# Nanobody substitutions at the interface with a halobacterial DUF433 protein

The nanobody covered a surface of helices and loops on a DUF433 domain-containing protein from Halobacteria. This surface included loops near the target's N-terminus, helices bearing glutamates and aromatic residues, and an arginine-rich helix further along the chain.

Target sequence: MTEIVSTEGVLGGQPRIADRRISVVQIVEWIHEEGMEPETVAAEFDLDLSSIYRALAYYYENVEELSDYREQRETRRRESRSEQPTPETVERL

Starting nanobody: EVQLLESGGGEVQPGGSLRLSCAASGFTFSKAIMSWYRQAPGKQREWVSVISTDGSASYAESVKGRFTISRDNAKNTLYLQMSSLRAEDTAVYYCAKLIFSDDYNETYWGQGTLVTVKP

Predicted complex (target, then binder):
Amino acid sequence: MTEIVSTEGVLGGQPRIADRRISVVQIVEWIHEEGMEPETVAAEFDLDLSSIYRALAYYYENVEELSDYREQRETRRRESRSEQPTPETVERL
Amino acid sequence: EVQLLESGGGEVQPGGSLRLSCAASGFTFSKAIMSWYRQAPGKQREWVSVISTDGSASYAESVKGRFTISRDNAKNTLYLQMSSLRAEDTAVYYCAKLIFSDDYNETYWGQGTLVTVKP
Repeated sequence: MTEIVSTEGVLGGQPRIADRRISVVQIVEWIHEEGMEPETVAAEFDLDLSSIYRALAYYYENVEELSDYREQRETRRRESRSEQPTPETVERL
Repeated sequence: EVQLLESGGGEVQPGGSLRLSCAASGFTFSKAIMSWYRQAPGKQREWVSVISTDGSASYAESVKGRFTISRDNAKNTLYLQMSSLRAEDTAVYYCAKLIFSDDYNETYWGQGTLVTVKP
């Protein structure tokens, strides 16, 4: 059973942790770009460490699938304005 | 609407101390995981510290032992106590939280507060 799921209408259908609004791409960014350790992400965002490693494995096995999402994040950052992303309607599923 | 307003930055000598504050509104603060980030001139924004809803905290190695993150849920305020400051700590400091919409999630942060450590 995989804890990485994609659901229409949740984070644009992006791969994510089951029952959470935390995408695979967000986890990769925290660890590879922002310097958090997997243990820190697990402890502070209330995730199983195994789920974090599954997200990382999913990313490396599916780089092409996730490239469009990463480009969209990069585009938003290049076009950054004083406005921030629209706040969520639901924090947890 | 989520709002994060940082304050407390300023100019300080090496070895000095500063306390940063972040006033939060537009969400249930006590249920949110909160973070501090910083960005030095010409460098990528980097994570500094994160605090969970129960007060458990973690720190980047470069600041461990010198910075302390804390929260006051009654005042909807996040703090960063900085001590033993060094020139490499010069940066704009951002209070941050995870947000999401139907289409994505991403870190939201305020306008930042400048900390300058001068010899």

Every structure and binding outcome described here was predicted by computer, and none was measured. Residues are numbered sequentially along each chain, without an antibody numbering scheme. Each variant was built from and compared with the parent sequence, meaning the best design up to that point.

## D102M

Asp102, in the binder's CDR3 loop, formed backbone-to-backbone hydrogen bonds with target Leu11 and Gly12. Replacing it with methionine was predicted to be harmful, and the parent sequence was kept. The variant could not be placed reliably on the target. Backbone bonds alone do not explain a side-chain preference, although aspartate may have helped shape the loop.

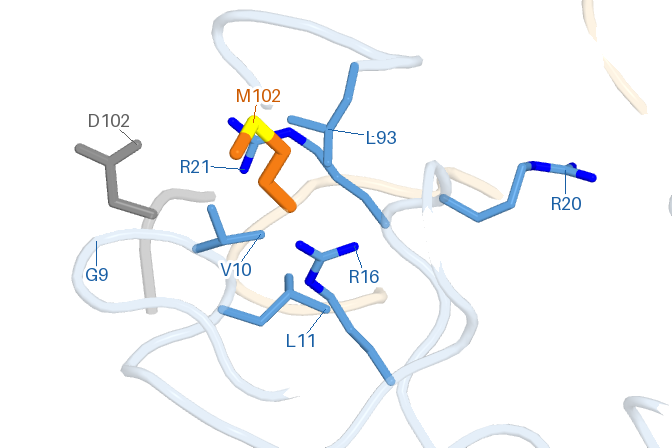
D102M laid onto the parent pose near target Val10, Leu11 and Arg21, with the old side chain gray, the new one orange and target residues blue. Here and below, any dashes link polar atoms that lie close in one sampled model; the description keeps to bonds found in a majority of the models.

## F100H

Histidine replaced CDR3 Phe100, which lay against target Arg21, Glu88, Val90 and Glu91. The substitution was predicted to be very harmful and was dropped. No dependable binding arrangement emerged, perhaps because the smaller, more polar ring could not reproduce the packing of phenylalanine.

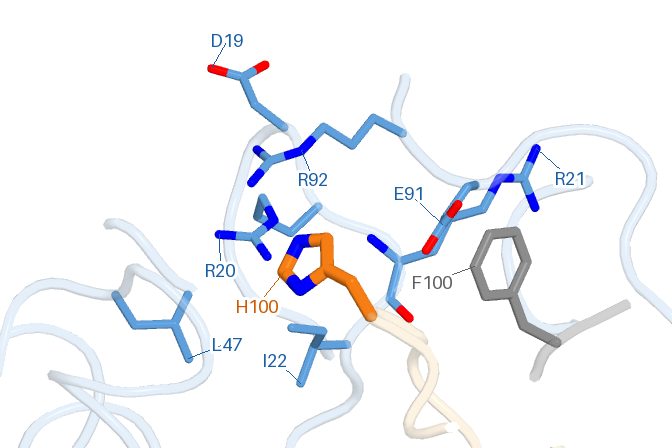
F100H overlaid on the parent pose, beside target Arg21, Ile22 and Glu91.

## S56R/E106T

Ser56 in CDR2 hydrogen-bonded to target Glu44, while Glu106 in CDR3 formed salt bridges with target Arg76 and Arg77. Changing them to arginine and threonine was predicted to be strongly harmful, so neither was retained. The binder's position became uncertain. Losing a negative charge beside the arginines was a plausible cause, but the two effects could not be separated.

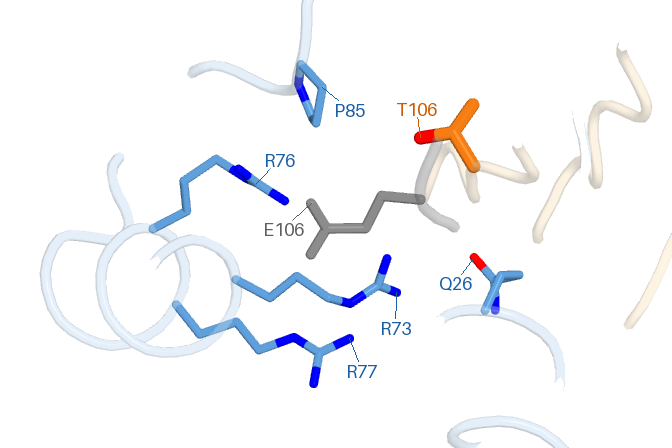
E106T superimposed on the parent pose, with target Arg73, Arg76 and Arg77.

## I99E

This variant put glutamate in place of CDR3 Ile99, which rested on target Pro85. It was predicted to be harmful and was set aside. The model gave no trustworthy contacts, but a charged group would probably suit the nonpolar proline ring less well.

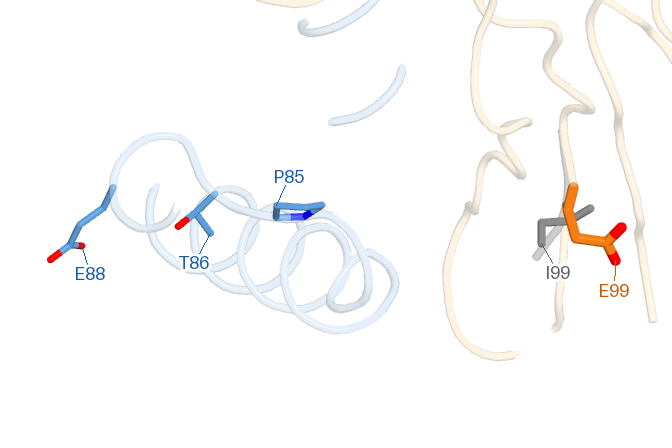
I99E with target Pro85, Thr86 and Glu88.

## S101F/Y104K

Within CDR3, Ser101 only grazed target Leu11 and Arg21, whereas Tyr104 packed against target Arg76 and Pro85. Phenylalanine and lysine at these positions were together predicted to be very harmful, leaving the parent sequence unchanged. The complex was poorly defined. Either crowding by phenylalanine or repulsion between lysine and the target's arginines could have contributed.

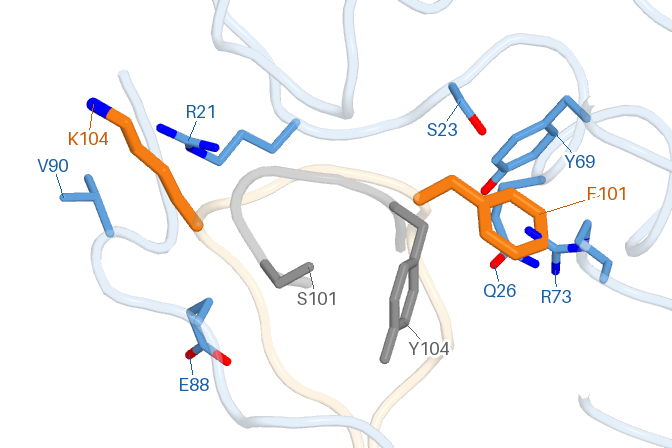
S101F/Y104K laid onto the parent pose, among target Arg21, Gln26, Arg73 and Glu88.

## I33Y/V50H

Ile33 in CDR1 and Val50 in CDR2 both touched target Phe45, and the valine also met target Glu44. Introducing tyrosine and histidine was predicted to be severely harmful, and the pair was discarded. No reliable pose resulted, possibly because two rings were too bulky for a space occupied by compact aliphatic side chains.

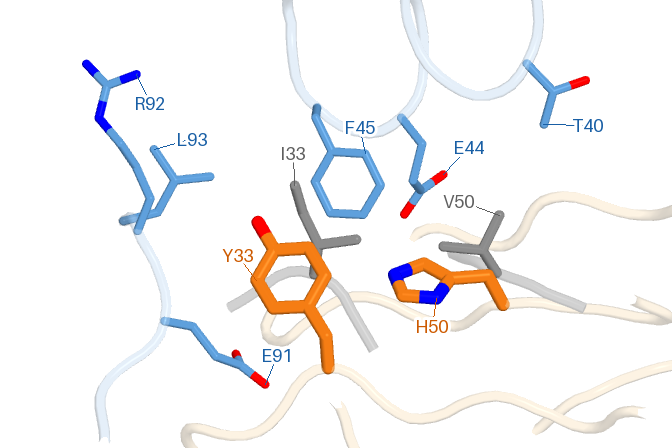
I33Y/V50H with target Thr40, Glu44 and Phe45.

## S56M

Binder Ser56, a hydrogen-bond partner of target Glu44, became methionine. This substitution was predicted to be probably harmful and was not adopted. The variant's placement was unresolved, though the missing hydroxyl might account for a penalty.

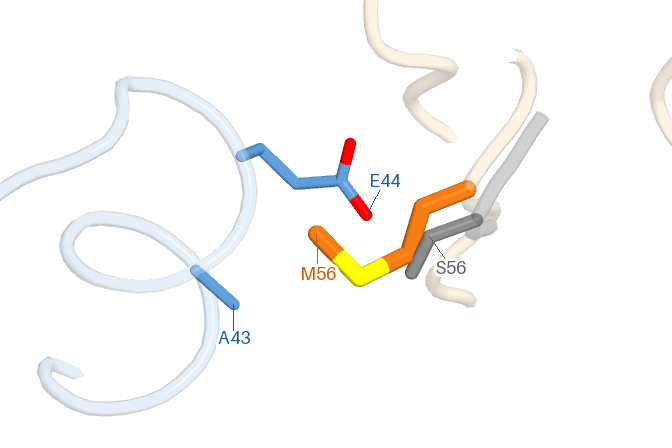
S56M beside target Ala43 and Glu44.

## D103G

Glycine replaced CDR3 Asp103, whose backbone hydrogen-bonded to target Gln14. The parent sequence stayed, as the change was predicted to be highly harmful. The variant had no well-defined position on the target. Glycine can make the same backbone bond, but its flexibility may have loosened the loop.

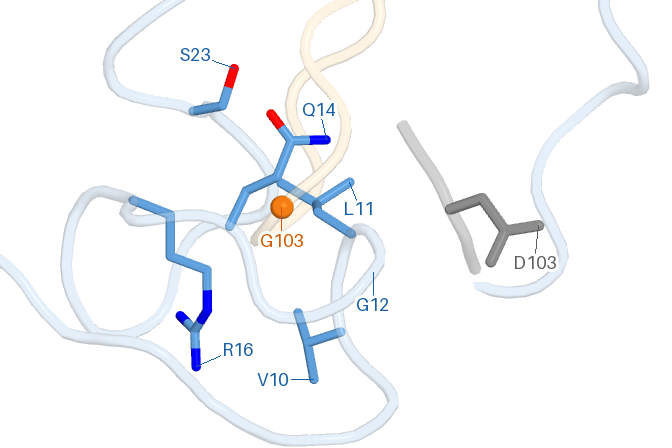
D103G overlaid on the parent pose, near target Leu11, Gly12 and Gln14.

## S56R/K97N

Arginine again replaced binder Ser56, which bonded to target Glu44, and asparagine replaced CDR3 Lys97, which only brushed target Glu88. The combination was predicted to be harmful and went no further. Its contacts could not be established. All three variants lacking Ser56 appeared to fare worse, but the only one that isolated the position gave a doubtful result.

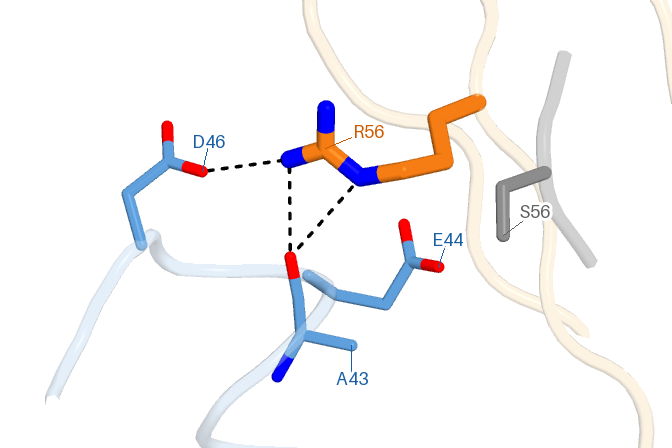
S56R with target Ala43, Glu44 and Asp46.

## D103H

Binder Asp103, with its backbone bond to target Gln14, was this time changed to histidine. Predicted to be very harmful, the substitution was rejected, and it yielded no credible pose. Since both glycine and histidine fared badly, flexibility alone was an insufficient explanation. Aspartate's charge or its influence on loop shape may have mattered.

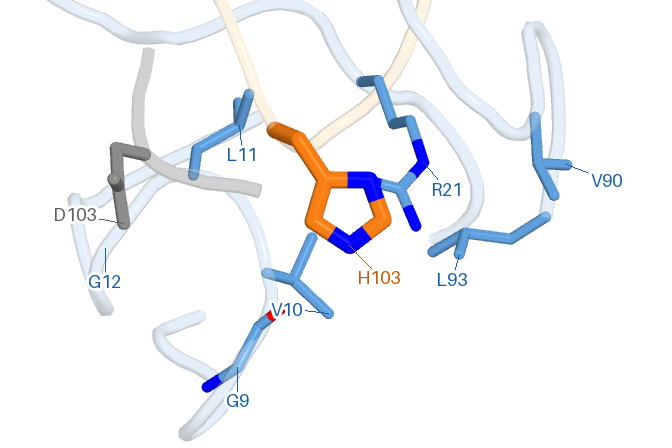
D103H superimposed on the parent pose, with target Val10, Leu11, Gly12 and Arg21.

## S52N

Ser52 in CDR2, which sat against target Glu44, became asparagine. The substitution was predicted to be helpful, and this variant became the parent sequence.

Binder Asn52 kept the packing and added hydrogen bonds to target Asp46 and the backbone of target Glu44. The pose shifted, and binder Glu106 gained a salt bridge with target Arg73. The longer amide side chain probably reached acceptors that serine could not.

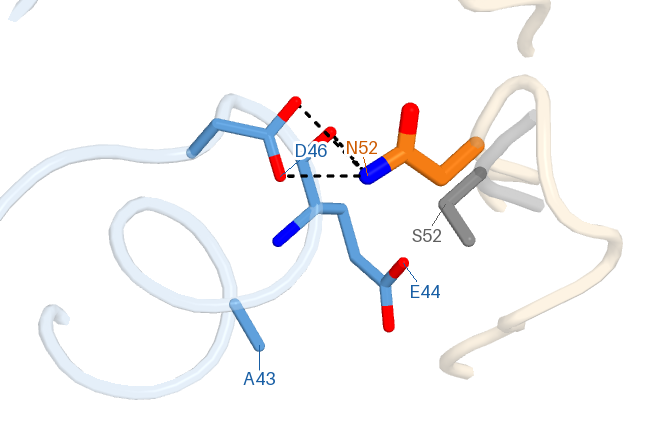
S52N beside target Ala43, Glu44 and Asp46.

## L98H/N105D

In CDR3, Leu98 packed against target Gln26 and Trp30. Binder Asn105 touched target Leu11 and Gln26 and hydrogen-bonded to target Ser23, the Arg21 backbone and, through its own backbone, Arg73. Substituting histidine and aspartate was predicted to be very helpful, and both were carried forward.

In the shifted pose, binder His98 lay against target Phe45. Binder Asp105 kept its packing, bonded to both the side chain and backbone of target Ser23, and formed a salt bridge with target Arg73. Binder Phe100 gained contact with target Ile22 and Trp30, although CDR3 lost its backbone bonds to target Gly12 and its salt bridge to target Arg77. The new charge pairing was a plausible benefit, but neither substitution was tested alone.

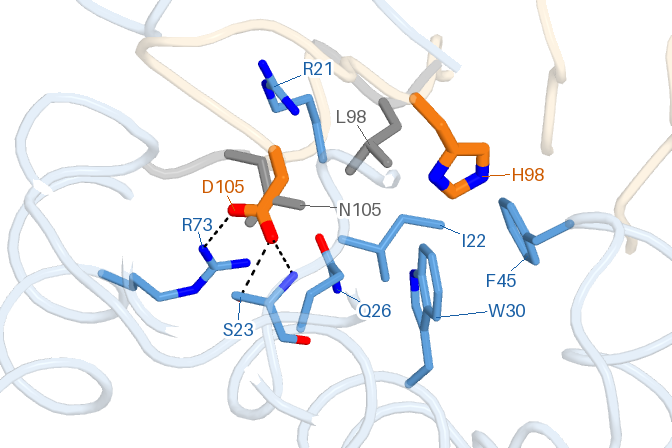
L98H/N105D among target Ser23, Gln26, Trp30, Phe45 and Arg73.

## H98F/D105N

Binder His98, against target Phe45, became phenylalanine, while binder Asp105, paired with target Ser23 and Arg73, returned to asparagine. This was predicted to be strongly harmful, so the parent sequence stood.

The pose moved, with binder Phe98 touching target Trp30 and Phe45. Binder Asn105 made several hydrogen bonds but no salt bridge, and binder Val50 lost contact with target Phe45. The result was consistent with a preference for negative charge at binder position 105, without excluding a role for histidine at 98.

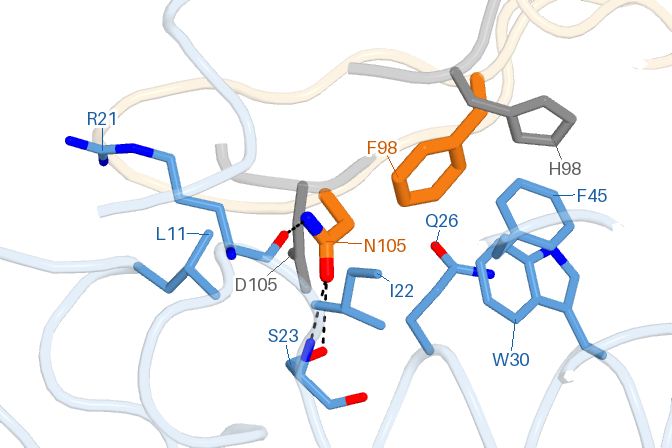
H98F/D105N with target Arg21, Ser23, Trp30 and Phe45.

## S101T

Binder Ser101, which by now rested against target Glu91, was changed to threonine. The added methyl group was predicted to be very harmful and was not kept.

Binder Thr101 only skimmed target Leu11 and Arg21. As the pose changed, binder Asn52 lost its packing against target Glu44 and its bond to target Asp46. Branching near the backbone may have altered CDR3 enough to displace CDR2 as well.

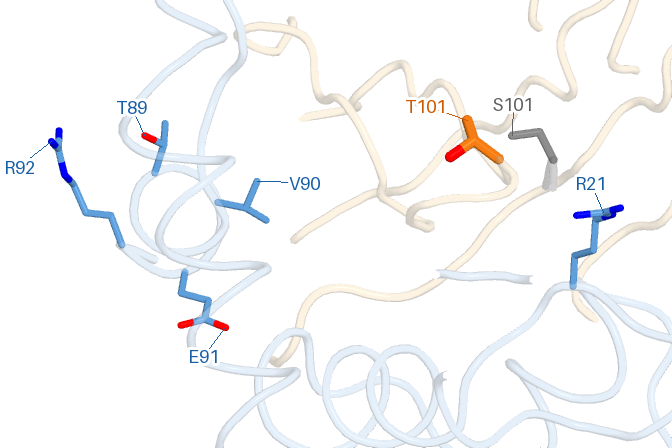
S101T with target Arg21, Val90 and Glu91.

## S35L/E106D

Ser35 in CDR1 had no consistent target contact, while binder Glu106 touched target Arg73 and formed a salt bridge with target Arg76. Leucine and aspartate were jointly predicted to be helpful, and both entered the parent sequence.

Binder Leu35 reached target Phe45, and binder Asp106 formed salt bridges with target Arg73 and Arg77, despite lying near the like-charged target Glu29. With the shift in pose, binder His98 left target Phe45 for Ile22 and Gln26, and binder Asp102 regained its backbone bond to target Gly12. Better nonpolar packing, better charge pairing or both could explain the gain.

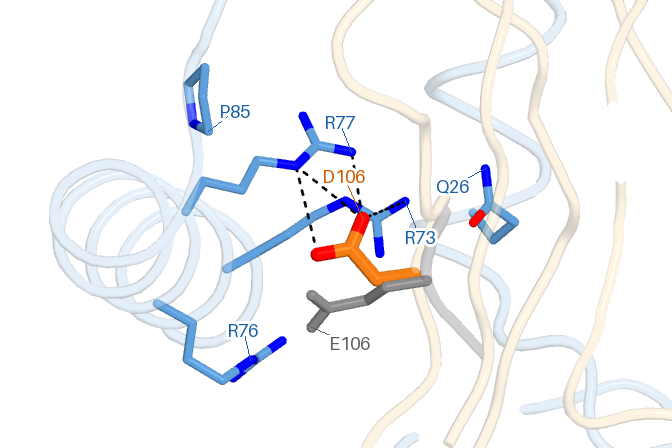
E106D beside target Arg73, Arg76 and Arg77.

## N52K/A57H

Binder Asn52 hydrogen-bonded to target Asp46 and the backbones of target Ala43 and Glu44, while binder Ala57 scarcely met that glutamate. Lysine and histidine were predicted to be harmless but offered no clear advantage, so the parent sequence was retained.

Binder Lys52 kept the bond to target Ala43 and formed a salt bridge with target Asp46, while binder His57 remained peripheral. Binder Tyr37 gained a hydrogen bond to target Trp30, but binder Val50, Ser56 and Ser58 each lost a contact. Gains and losses may have cancelled out.

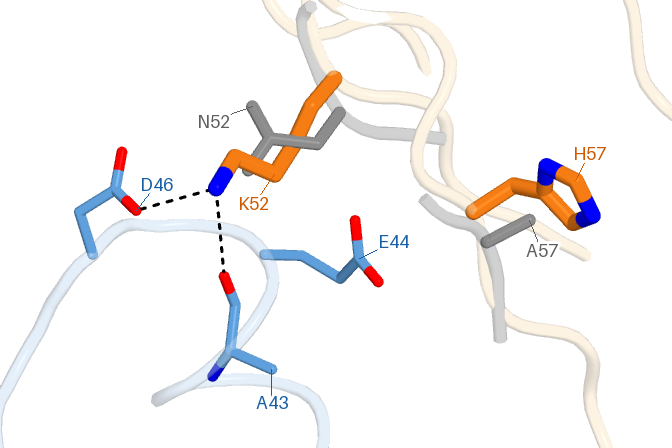
N52K/A57H with target Ala43, Glu44 and Asp46.

## S35L/S52N/L98H/N105D/E106D

The best design overall carried these five substitutions. It had a confidently modelled interface and was predicted to be far better than the starting nanobody.

Final sequence: EVQLLESGGGEVQPGGSLRLSCAASGFTFSKAIMLWYRQAPGKQREWVSVINTDGSASYAESVKGRFTISRDNAKNTLYLQMSSLRAEDTAVYYCAKHIFSDDYDDTYWGQGTLVTVKP

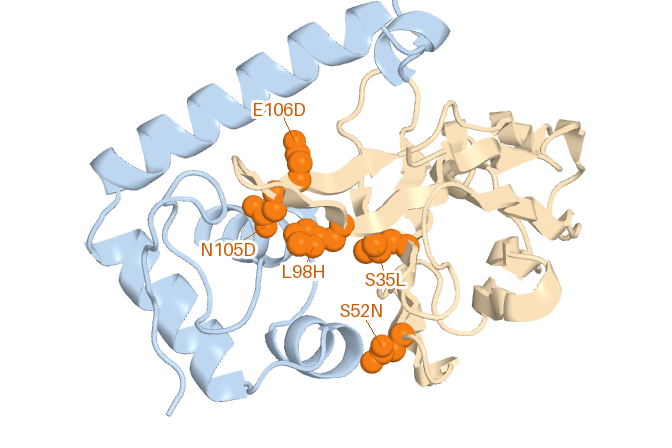
The whole final complex, with the target pale blue, the binder pale orange and side chains that differ from the start as orange spheres.

## What this target wanted from a binder

The predictions favored an acidic CDR3, with Asp105 at target Ser23, Asp106 facing target Arg73 and Arg77, and Asp102 and Asp103 pairing through their backbones with the loop around target Gly12. They also favored phenylalanine at binder position 100, serine at 101 and, in combination with Asp105, histidine at 98.

Around target Phe45, the preferred design used the binder's aliphatic Ile33, Leu35 and Val50. Its hydrogen-bond donors Asn52, Ser56 and Ser58 met the acidic patch at target Glu44 and Asp46, and lysine was tolerated at 52 alongside His57. Framework Tyr37 and Trp47 covered target Glu34 but were never varied.

The predictions argued against removing CDR3's negative charges, putting glutamate at binder position 99, enlarging Ser101, or placing rings at both 33 and 50.